# Tuning a minibinder against 5-carboxymethyl-2-hydroxymuconate isomerase

The target is 5-carboxymethyl-2-hydroxymuconate isomerase, a bacterial enzyme from Pseudomonadota. The site is a helix rich in charged residues, together with a neighboring helix end and the adjoining loops.

Target sequence: MPHIIVEYQEELADDEKVDVVLRTVHQSIADSGLFKANQIKTRAYPFRGFTNAGGSNPYIHIQARIKSGRNADNKKRLGEVILSGLTTLHIPASVITVEIIDMDRDSYGKYETK

Starting binder, 66 residues: NRENRPQRFVLPSGRVIRKSPAELRERLEAARRYVAEDPGASELDRQRAALLESLVAEAEEQLRRQ

Co-folded model of the target and the binder:
């Protein structure tokens, strides 16, 4: 159950651009076959205050949180799929980073409404 | 006058936004100029403009039905 959290410097995107970014991430992961489309959750958080190497170059960091148990090659591929999708957008960020984070499978909780 | 009243729009992702038809047209016009005239315009800028085109079309349809 992947939770993809896009943290972006607020000047990089407005509402319409955020919509494009989140749809691109969703579609890239779905097309990869690593997860079913209905398992993927994406969201974005703007940040105002930041530094980057001591300066002011805007950036994007992505946390891809998945239930534990995937092997290293799958995790690396997931990160590559996300970055490859975003590369097509040519976002004017100085850097885009992705980290893959295992969530504890045995304690992961879920409640679904109809 | 209705041109300046915020309307509800559902983005392709399912996210809801509220903007007036006049605001959407202004954003689309600026987006088109930027994409046409600035060599630094990105693919993200082009896809944003395409989304704005569809939102303005929806806004005009909503105005006709009101």
């Amino acid at each position: 159950m992947p939770h993809i959290i896009v943290e972006y410097q607020e000047e990089l995107a407005d509402d319409e651009k955020v919509d494009v970014v989140l749809r691109t991430v969703h579609q890239s992961i779905a097309d990869s076959g690593l997860f079913k489309a209905n398992q993927i959750k994406t969201r974005a958080y703007p940040f105002r205050g930041f530094t980057n190497a001591g300066g002011s170059n805007p950036y994007i960091h992505i946390q891809a949180r998945i239930k534990s148990g995937r092997n290293a090659d799958n995790k690396k591929r997931l990160g590559e799929v996300i970055l490859s999708g975003l590369t097509t957008l040519h976002i004017p960020a100085s850097v885009i980073t992705v980290e893959i984070i295992d969530m504890d499978r045995d304690s992961y909780g879920k409640y679904e409404t109809k | 006058n209705r041109e300046n009243r915020p309307q509800r729009f559902v983005l392709p992702s399912g996210r809801v936004i509220r903007k007036s038809p006049a605001e959407l047209r202004e954003r689309l016009e600026a987006a088109r100029r930027y994409v046409a005239e600035d060599p630094g315009a990105s693919e993200l800028d082009r896809q944003r403009a395409a989304l704005l085109e569809s939102l303005v079309a929806e806004a005009e349809e909503q105005l006709r039905r009101q």

Every complex here is a computed model, and every binding outcome is a prediction rather than a measurement. Each variant mutates the running best and is compared with it.

## S to T at position 42, L to W at position 44

The binder's S42, in a loop, touches target H90. L44, in its second helix, lies against target K17, V20, V21, L89 and I91. Is this variant predicted to be better, worse or tied?

Better, and both mutations carry forward. T42 still touches H90. W44 keeps leucine's contacts, including a backbone hydrogen bond with L89, adds target L12, A13 and P92, and hydrogen bonds to the K17 backbone. The larger ring probably fills this mostly hydrophobic pocket more completely, though neither mutation is tested alone.

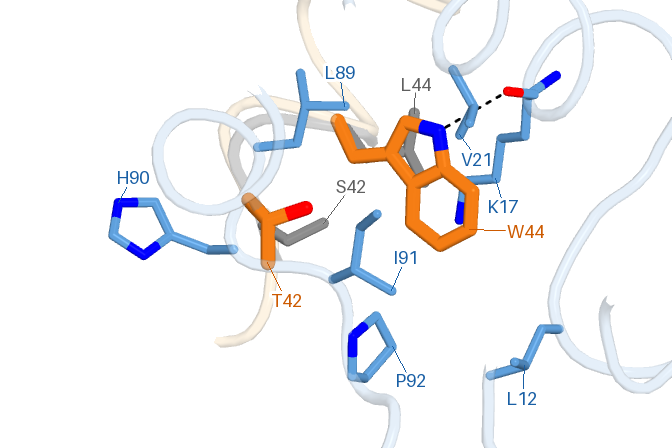
L to W at position 44 and S to T at position 42 near target K17, L89 and H90, with old side chains gray, new ones orange and target residues blue. Throughout, dashed lines are the polar contacts of just the one model drawn; some don't hold up in repeat predictions, and the text doesn't count them.

## T to Y at position 42

The binder's T42 rests against target H90. With tyrosine there, does the model retain less affinity than the running best?

Yes, far less. No reliable binding arrangement emerges. Serine and threonine both fit, so this loop position may lack room for a ring.

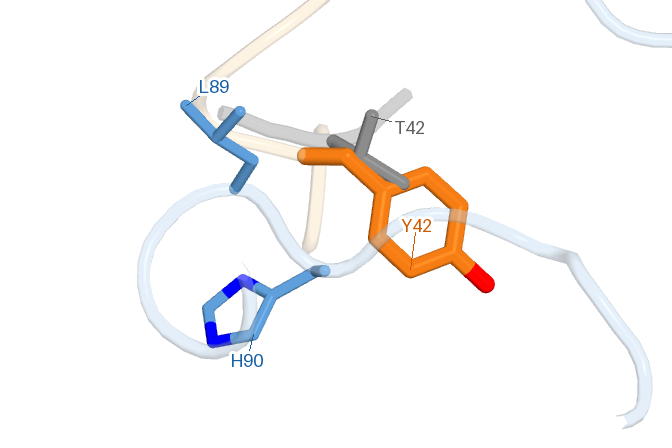
T to Y at position 42, beside target L89 and H90.

## P to D at position 12, E to K at position 43

The binder's loop residue P12 touches target R23, while E43, in the second helix, meets target T88 and L89. Is the prediction a gain, a loss or a wash?

A loss. D12 forms a salt bridge with R23, but K43 keeps only L89. Losing the T88 contact or proline's rigidity may outweigh the new charge pairing.

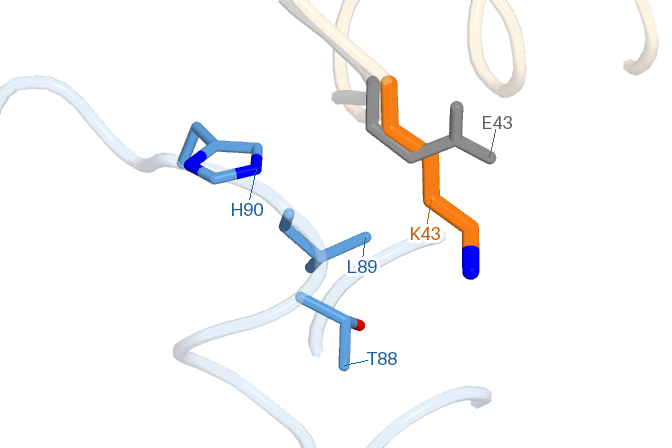
E to K at position 43, near target T88, L89 and H90.

## D to N at position 45, Q to K at position 47

In the binder's second helix, D45 makes a salt bridge with target K17, and Q47 touches target V20. What's the likely effect?

Likely a loss in binding. K47 reaches target L89 as well as V20, but neutral N45 only grazes K17. The missing salt bridge is a plausible cause, although the lysine may contribute.

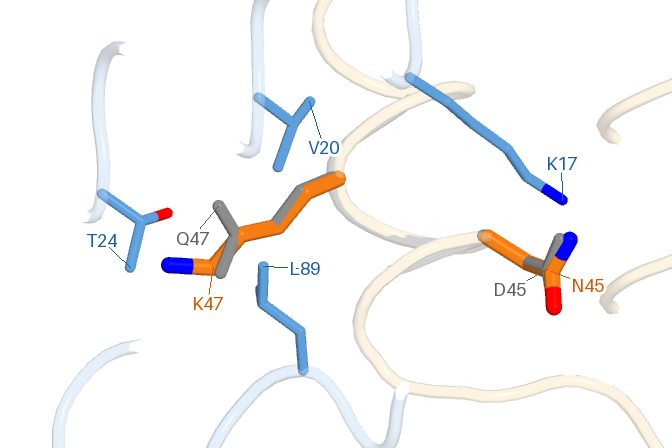
D to N at position 45 and Q to K at position 47, near target K17, V20 and L89.

## E to Y at position 43, W to M at position 44

The binder's E43 touches target T88 and L89, and W44 fills the adjacent pocket. True or false: would this variant outperform the running best in the model?

False, it would fall far short, with no dependable pose. Methionine is hydrophobic but lacks tryptophan's broad ring and hydrogen bond donor. Tyrosine could also be responsible.

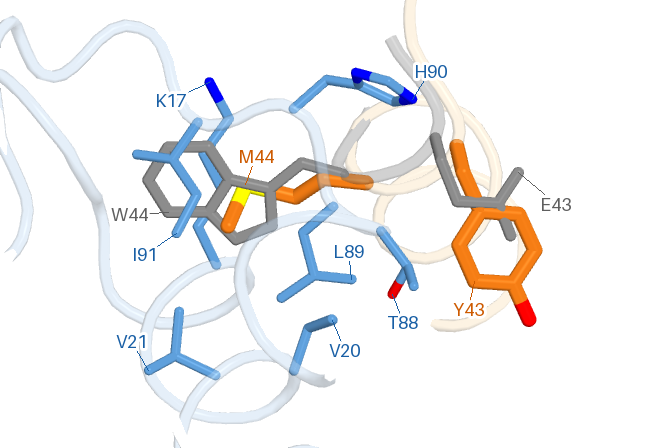
E to Y at position 43 and W to M at position 44, near target K17, V21 and L89.

## L to N at position 52, L to F at position 55

Farther along the binder's second helix, L52 leans on target E16, which L55 only brushes. Does predicted binding survive intact?

No, it weakens sharply, and the binder has no convincing placement. Asparagine is polar and a poor helix former, so it may unsettle this segment. Phenylalanine's share is unknown.

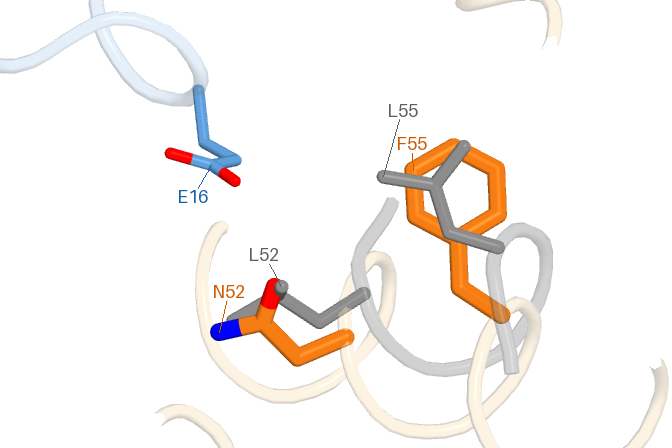
L to N at position 52 and L to F at position 55, near target E16.

## D to E at position 45, L to N at position 52

The binder's D45 pairs with target K17, and L52 contacts target E16. Does the model call this variant better, worse or a tie?

Much worse, again without a trustworthy pose. Glutamate preserves the charge at position 45, so suspicion falls on N52, which this variant shares with the previous one. That remains an inference.

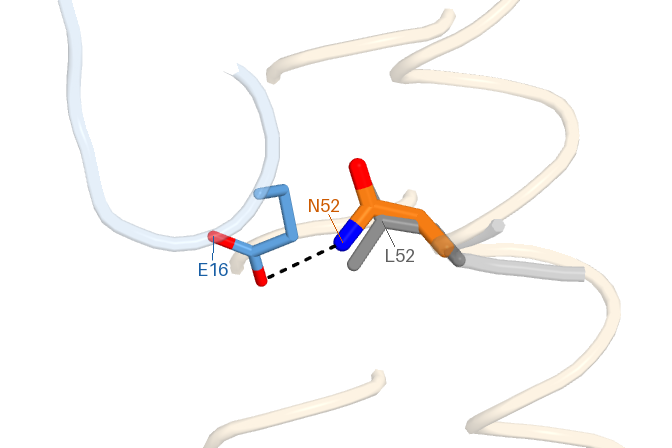
L to N at position 52, beside target E16.

## L to P at position 11

L11, on the binder's first strand, touches target D15 and D19. Is the proline variant expected to retain less affinity than the running best?

No, it is predicted to hold more, and it becomes the running best. P11 makes no lasting target contact, and the binder's R15 gains a salt bridge with D19. Meanwhile, binder P12 leaves target R23, binder I17 leaves target D15, and binder S13 loses its backbone hydrogen bond to D19. The new salt bridge may help, but the contacts don't clearly explain the gain.

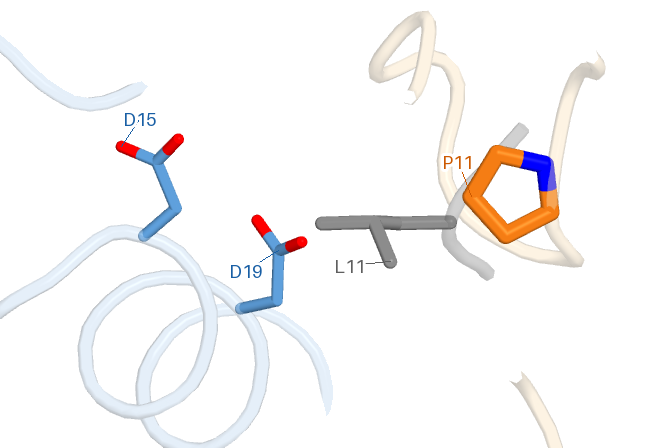
L to P at position 11, near target D15 and D19.

## R to H at position 18, E to P at position 43

R18, on the binder's second strand, has no persistent target contact, while E43 meets target T88 and L89. Should we expect a gain, a loss or a wash?

A predicted loss. H18 also stays clear of the target, P43 trades T88 for H90, and the binder's R15 loses its salt bridge with target D19. Either shift could matter.

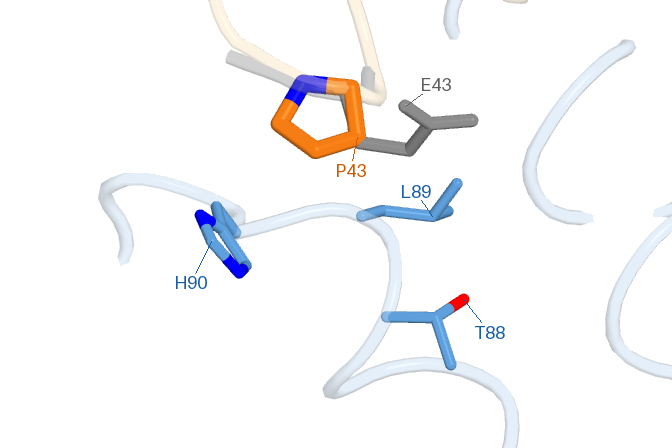
E to P at position 43, near target T88, L89 and H90.

## L to F at position 52

The binder's L52 sits against target E16. What's the likely effect of phenylalanine?

Binding is predicted to weaken. F52 still touches E16, but R27, in the binder's first helix, loses its salt bridges with target D14 and E16. The bulkier ring probably disturbs that charged cluster.

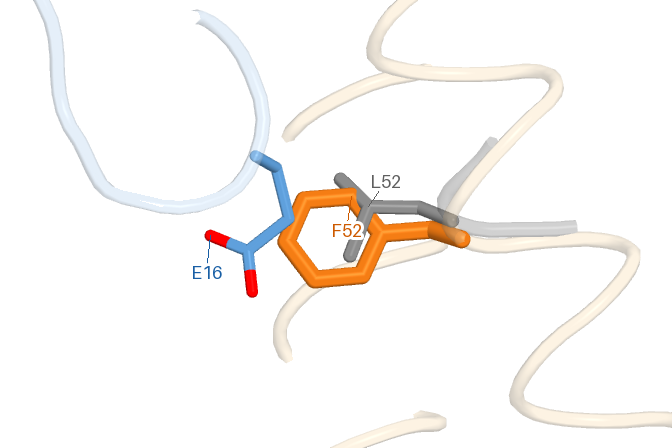
L to F at position 52, beside target E16.

## R to M at position 15, E to P at position 43

R15, on the binder's second strand, forms salt bridges with target D15 and D19. E43 touches target T88 and L89. Is it true or false that this variant would bind better in the model?

False, the two would roughly tie, so the running best stays. M15 gives up the salt bridges and only skims target R23, P43 again swaps T88 for H90, and the binder's L51 picks up target V20 and R23. Opposing effects may cancel.

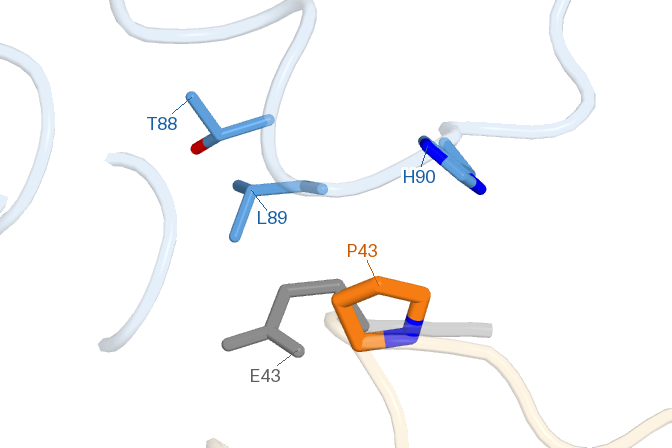
E to P at position 43, with target T88, L89 and H90.

## P to L at position 11, R to M at position 15

The binder's P11 sits clear of the target, while R15 pairs with target D15 and D19. Does modeled binding survive these mutations intact?

Yes, and it improves, so both carry forward. L11 touches D19 again, and M15 lies against target D15 and V18. Binder P12 regains target R23, while S13 recovers its backbone hydrogen bond to D19 and touches target L22.

Only M15 separates this design from the earlier running best with L11 and R15, so methionine appears preferable alongside leucine. Its flexible, nonpolar chain probably suits V18.

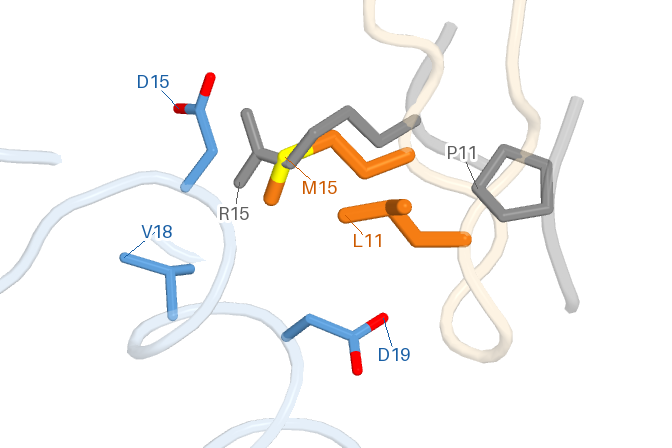
P to L at position 11 and R to M at position 15, near target D15, V18 and D19.

## E to Y at position 43, W to Q at position 44

The binder's E43 contacts target T88 and L89, and W44 occupies the pocket around target V21 and I91. Is the forecast better, worse or a tie?

Far worse, with no credible docking arrangement. Polar glutamine seems a poor match for the pocket. However, both replacements of W44 come with Y43, so the blame cannot be divided.

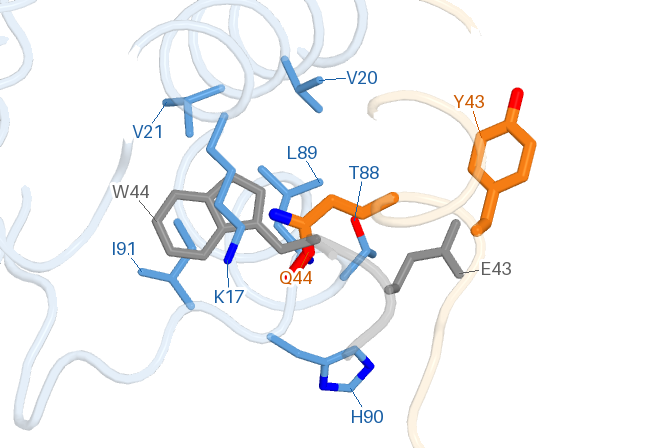
E to Y at position 43 and W to Q at position 44, near target V21, L89 and I91.

## Q to I at position 47, L to Y at position 52

The binder's Q47 touches target V20, and L52 touches target E16. Does this variant retain less predicted affinity?

Yes, much less. I47 keeps V20, and Y52 hydrogen bonds to target D14 and E16. But binder R27 loses its salt bridge with E16, and binder R48 ends up near the like charge of target K17. Binder K19 pairs with E16, while E43 and L51 lose target T88 and D19, respectively. As with phenylalanine, a ring at position 52 may upset the charge network, though isoleucine could contribute.

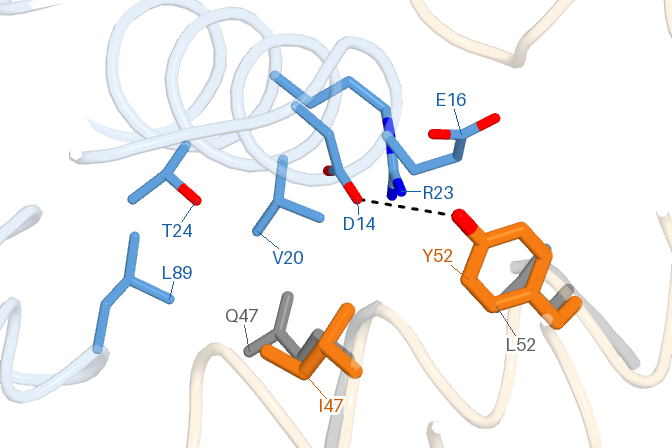
Q to I at position 47 and L to Y at position 52, near target D14, E16 and V20.

## E to Q at position 43, R to V at position 48

The binder's E43 meets target T88 and L89. R48, in the same helix, lies along target E16 and K17 and forms a salt bridge with target D14. Does the model see a gain, a loss or a wash?

A loss. Q43 keeps glutamate's contacts, whereas short, neutral V48 touches E16 and K17 but misses D14. That lost pairing is the likelier cause.

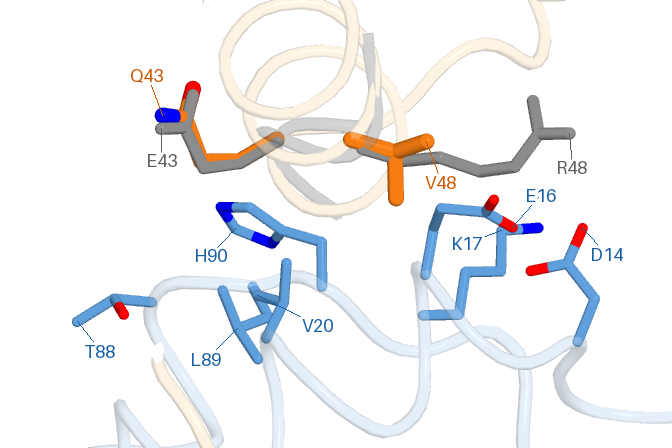
E to Q at position 43 and R to V at position 48, near target D14, E16 and L89.

## R to M at position 48, L to Y at position 55

The binder's R48 pairs with target D14, and L55 makes only glancing contact with target E16. What effect is expected?

A large loss in predicted binding, with no reliable pose. Methionine offers length without charge, which again suggests that the salt bridge matters. A ring at position 55 may add to the damage.

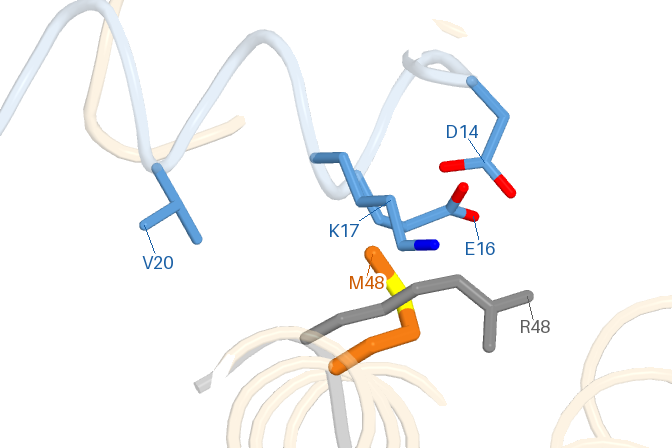
R to M at position 48, near target D14, E16 and K17.

## E to P at position 43

The binder's E43 rests on target T88 and L89. True or false: would proline alone improve modeled binding?

False, it would underperform. P43 exchanges T88 for H90, and the binder's W44 loses contact with target L12. Proline may shift the neighboring tryptophan in its pocket. This cost also fits the idea that M15 offset P43 in the earlier tie.

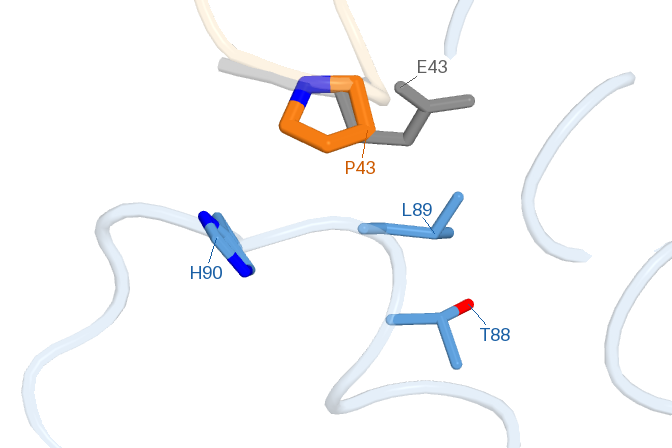
E to P at position 43, beside target T88, L89 and H90.

## S to H at position 13, Q to L at position 47

The binder's loop residue S13 hydrogen bonds to target D19 through both side chain and backbone, and touches target L22. Q47 contacts target V20. Does predicted binding come through intact?

No, it drops steeply. L47 keeps V20, and binder T42 gains a hydrogen bond to the target's L89 backbone. H13 touches L22 and bonds to the backbone of target R23, but abandons D19. Losing that anchor probably hurts, although every replacement of Q47 also appears in a losing variant.

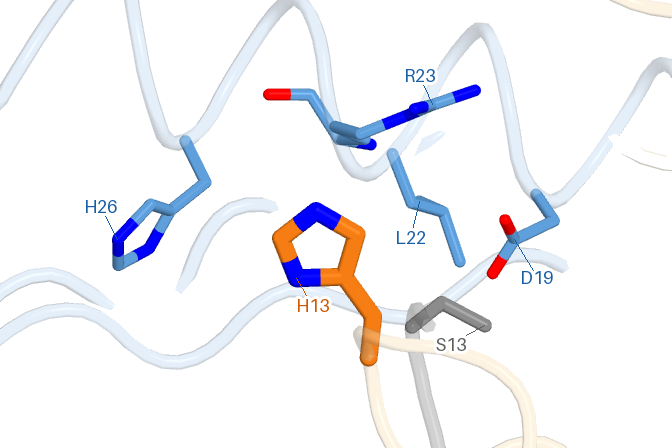
S to H at position 13, near target D19, L22 and R23.

## What this target wants

The best design overall: NRENRPQRFVLPSGMVIRKSPAELRERLEAARRYVAEDPGATEWDRQRAALLESLVAEAEEQLRRQ

It carries R to M at position 15, S to T at position 42 and L to W at position 44. Its modeled interface is confident, and its predicted binding is far better than the starting binder's.

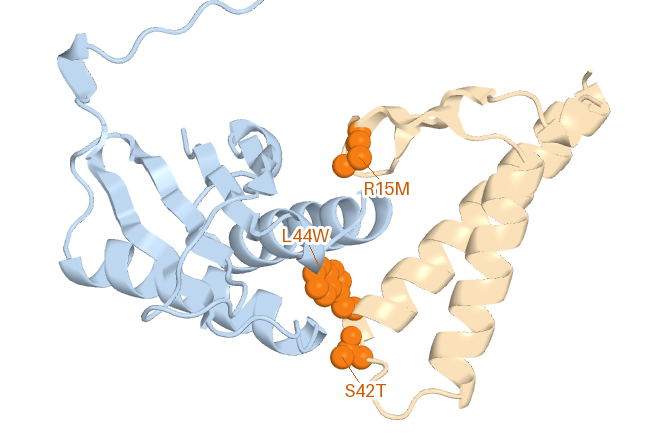
The final complex, with the target pale blue, the binder pale orange and side chains that differ from the start as orange spheres.

The predictions favor a large aromatic side chain at binder position 44, where tryptophan fills the pocket lined by target L12, V21, L89 and I91. Beside it, they favor a small residue at 42 and glutamate at 43.

Around the target's charged helix, they favor arginines at binder positions 27 and 48 facing D14 and E16, aspartate at 45 facing K17, and leucine at 52. On the binder's strands and connecting loop, the preferred combination is leucine at 11, serine at 13 holding target D19, and methionine at 15 against target V18.

The models argue against tyrosine at 42, proline at 43 and rings at 52. Paired mutations suggest, less firmly, avoiding asparagine at 52, neutral residues at 45 and 48, and replacements for S13, W44 or Q47. A new salt bridge or hydrogen bond does not ensure a predicted gain, especially when existing contacts are lost along the way.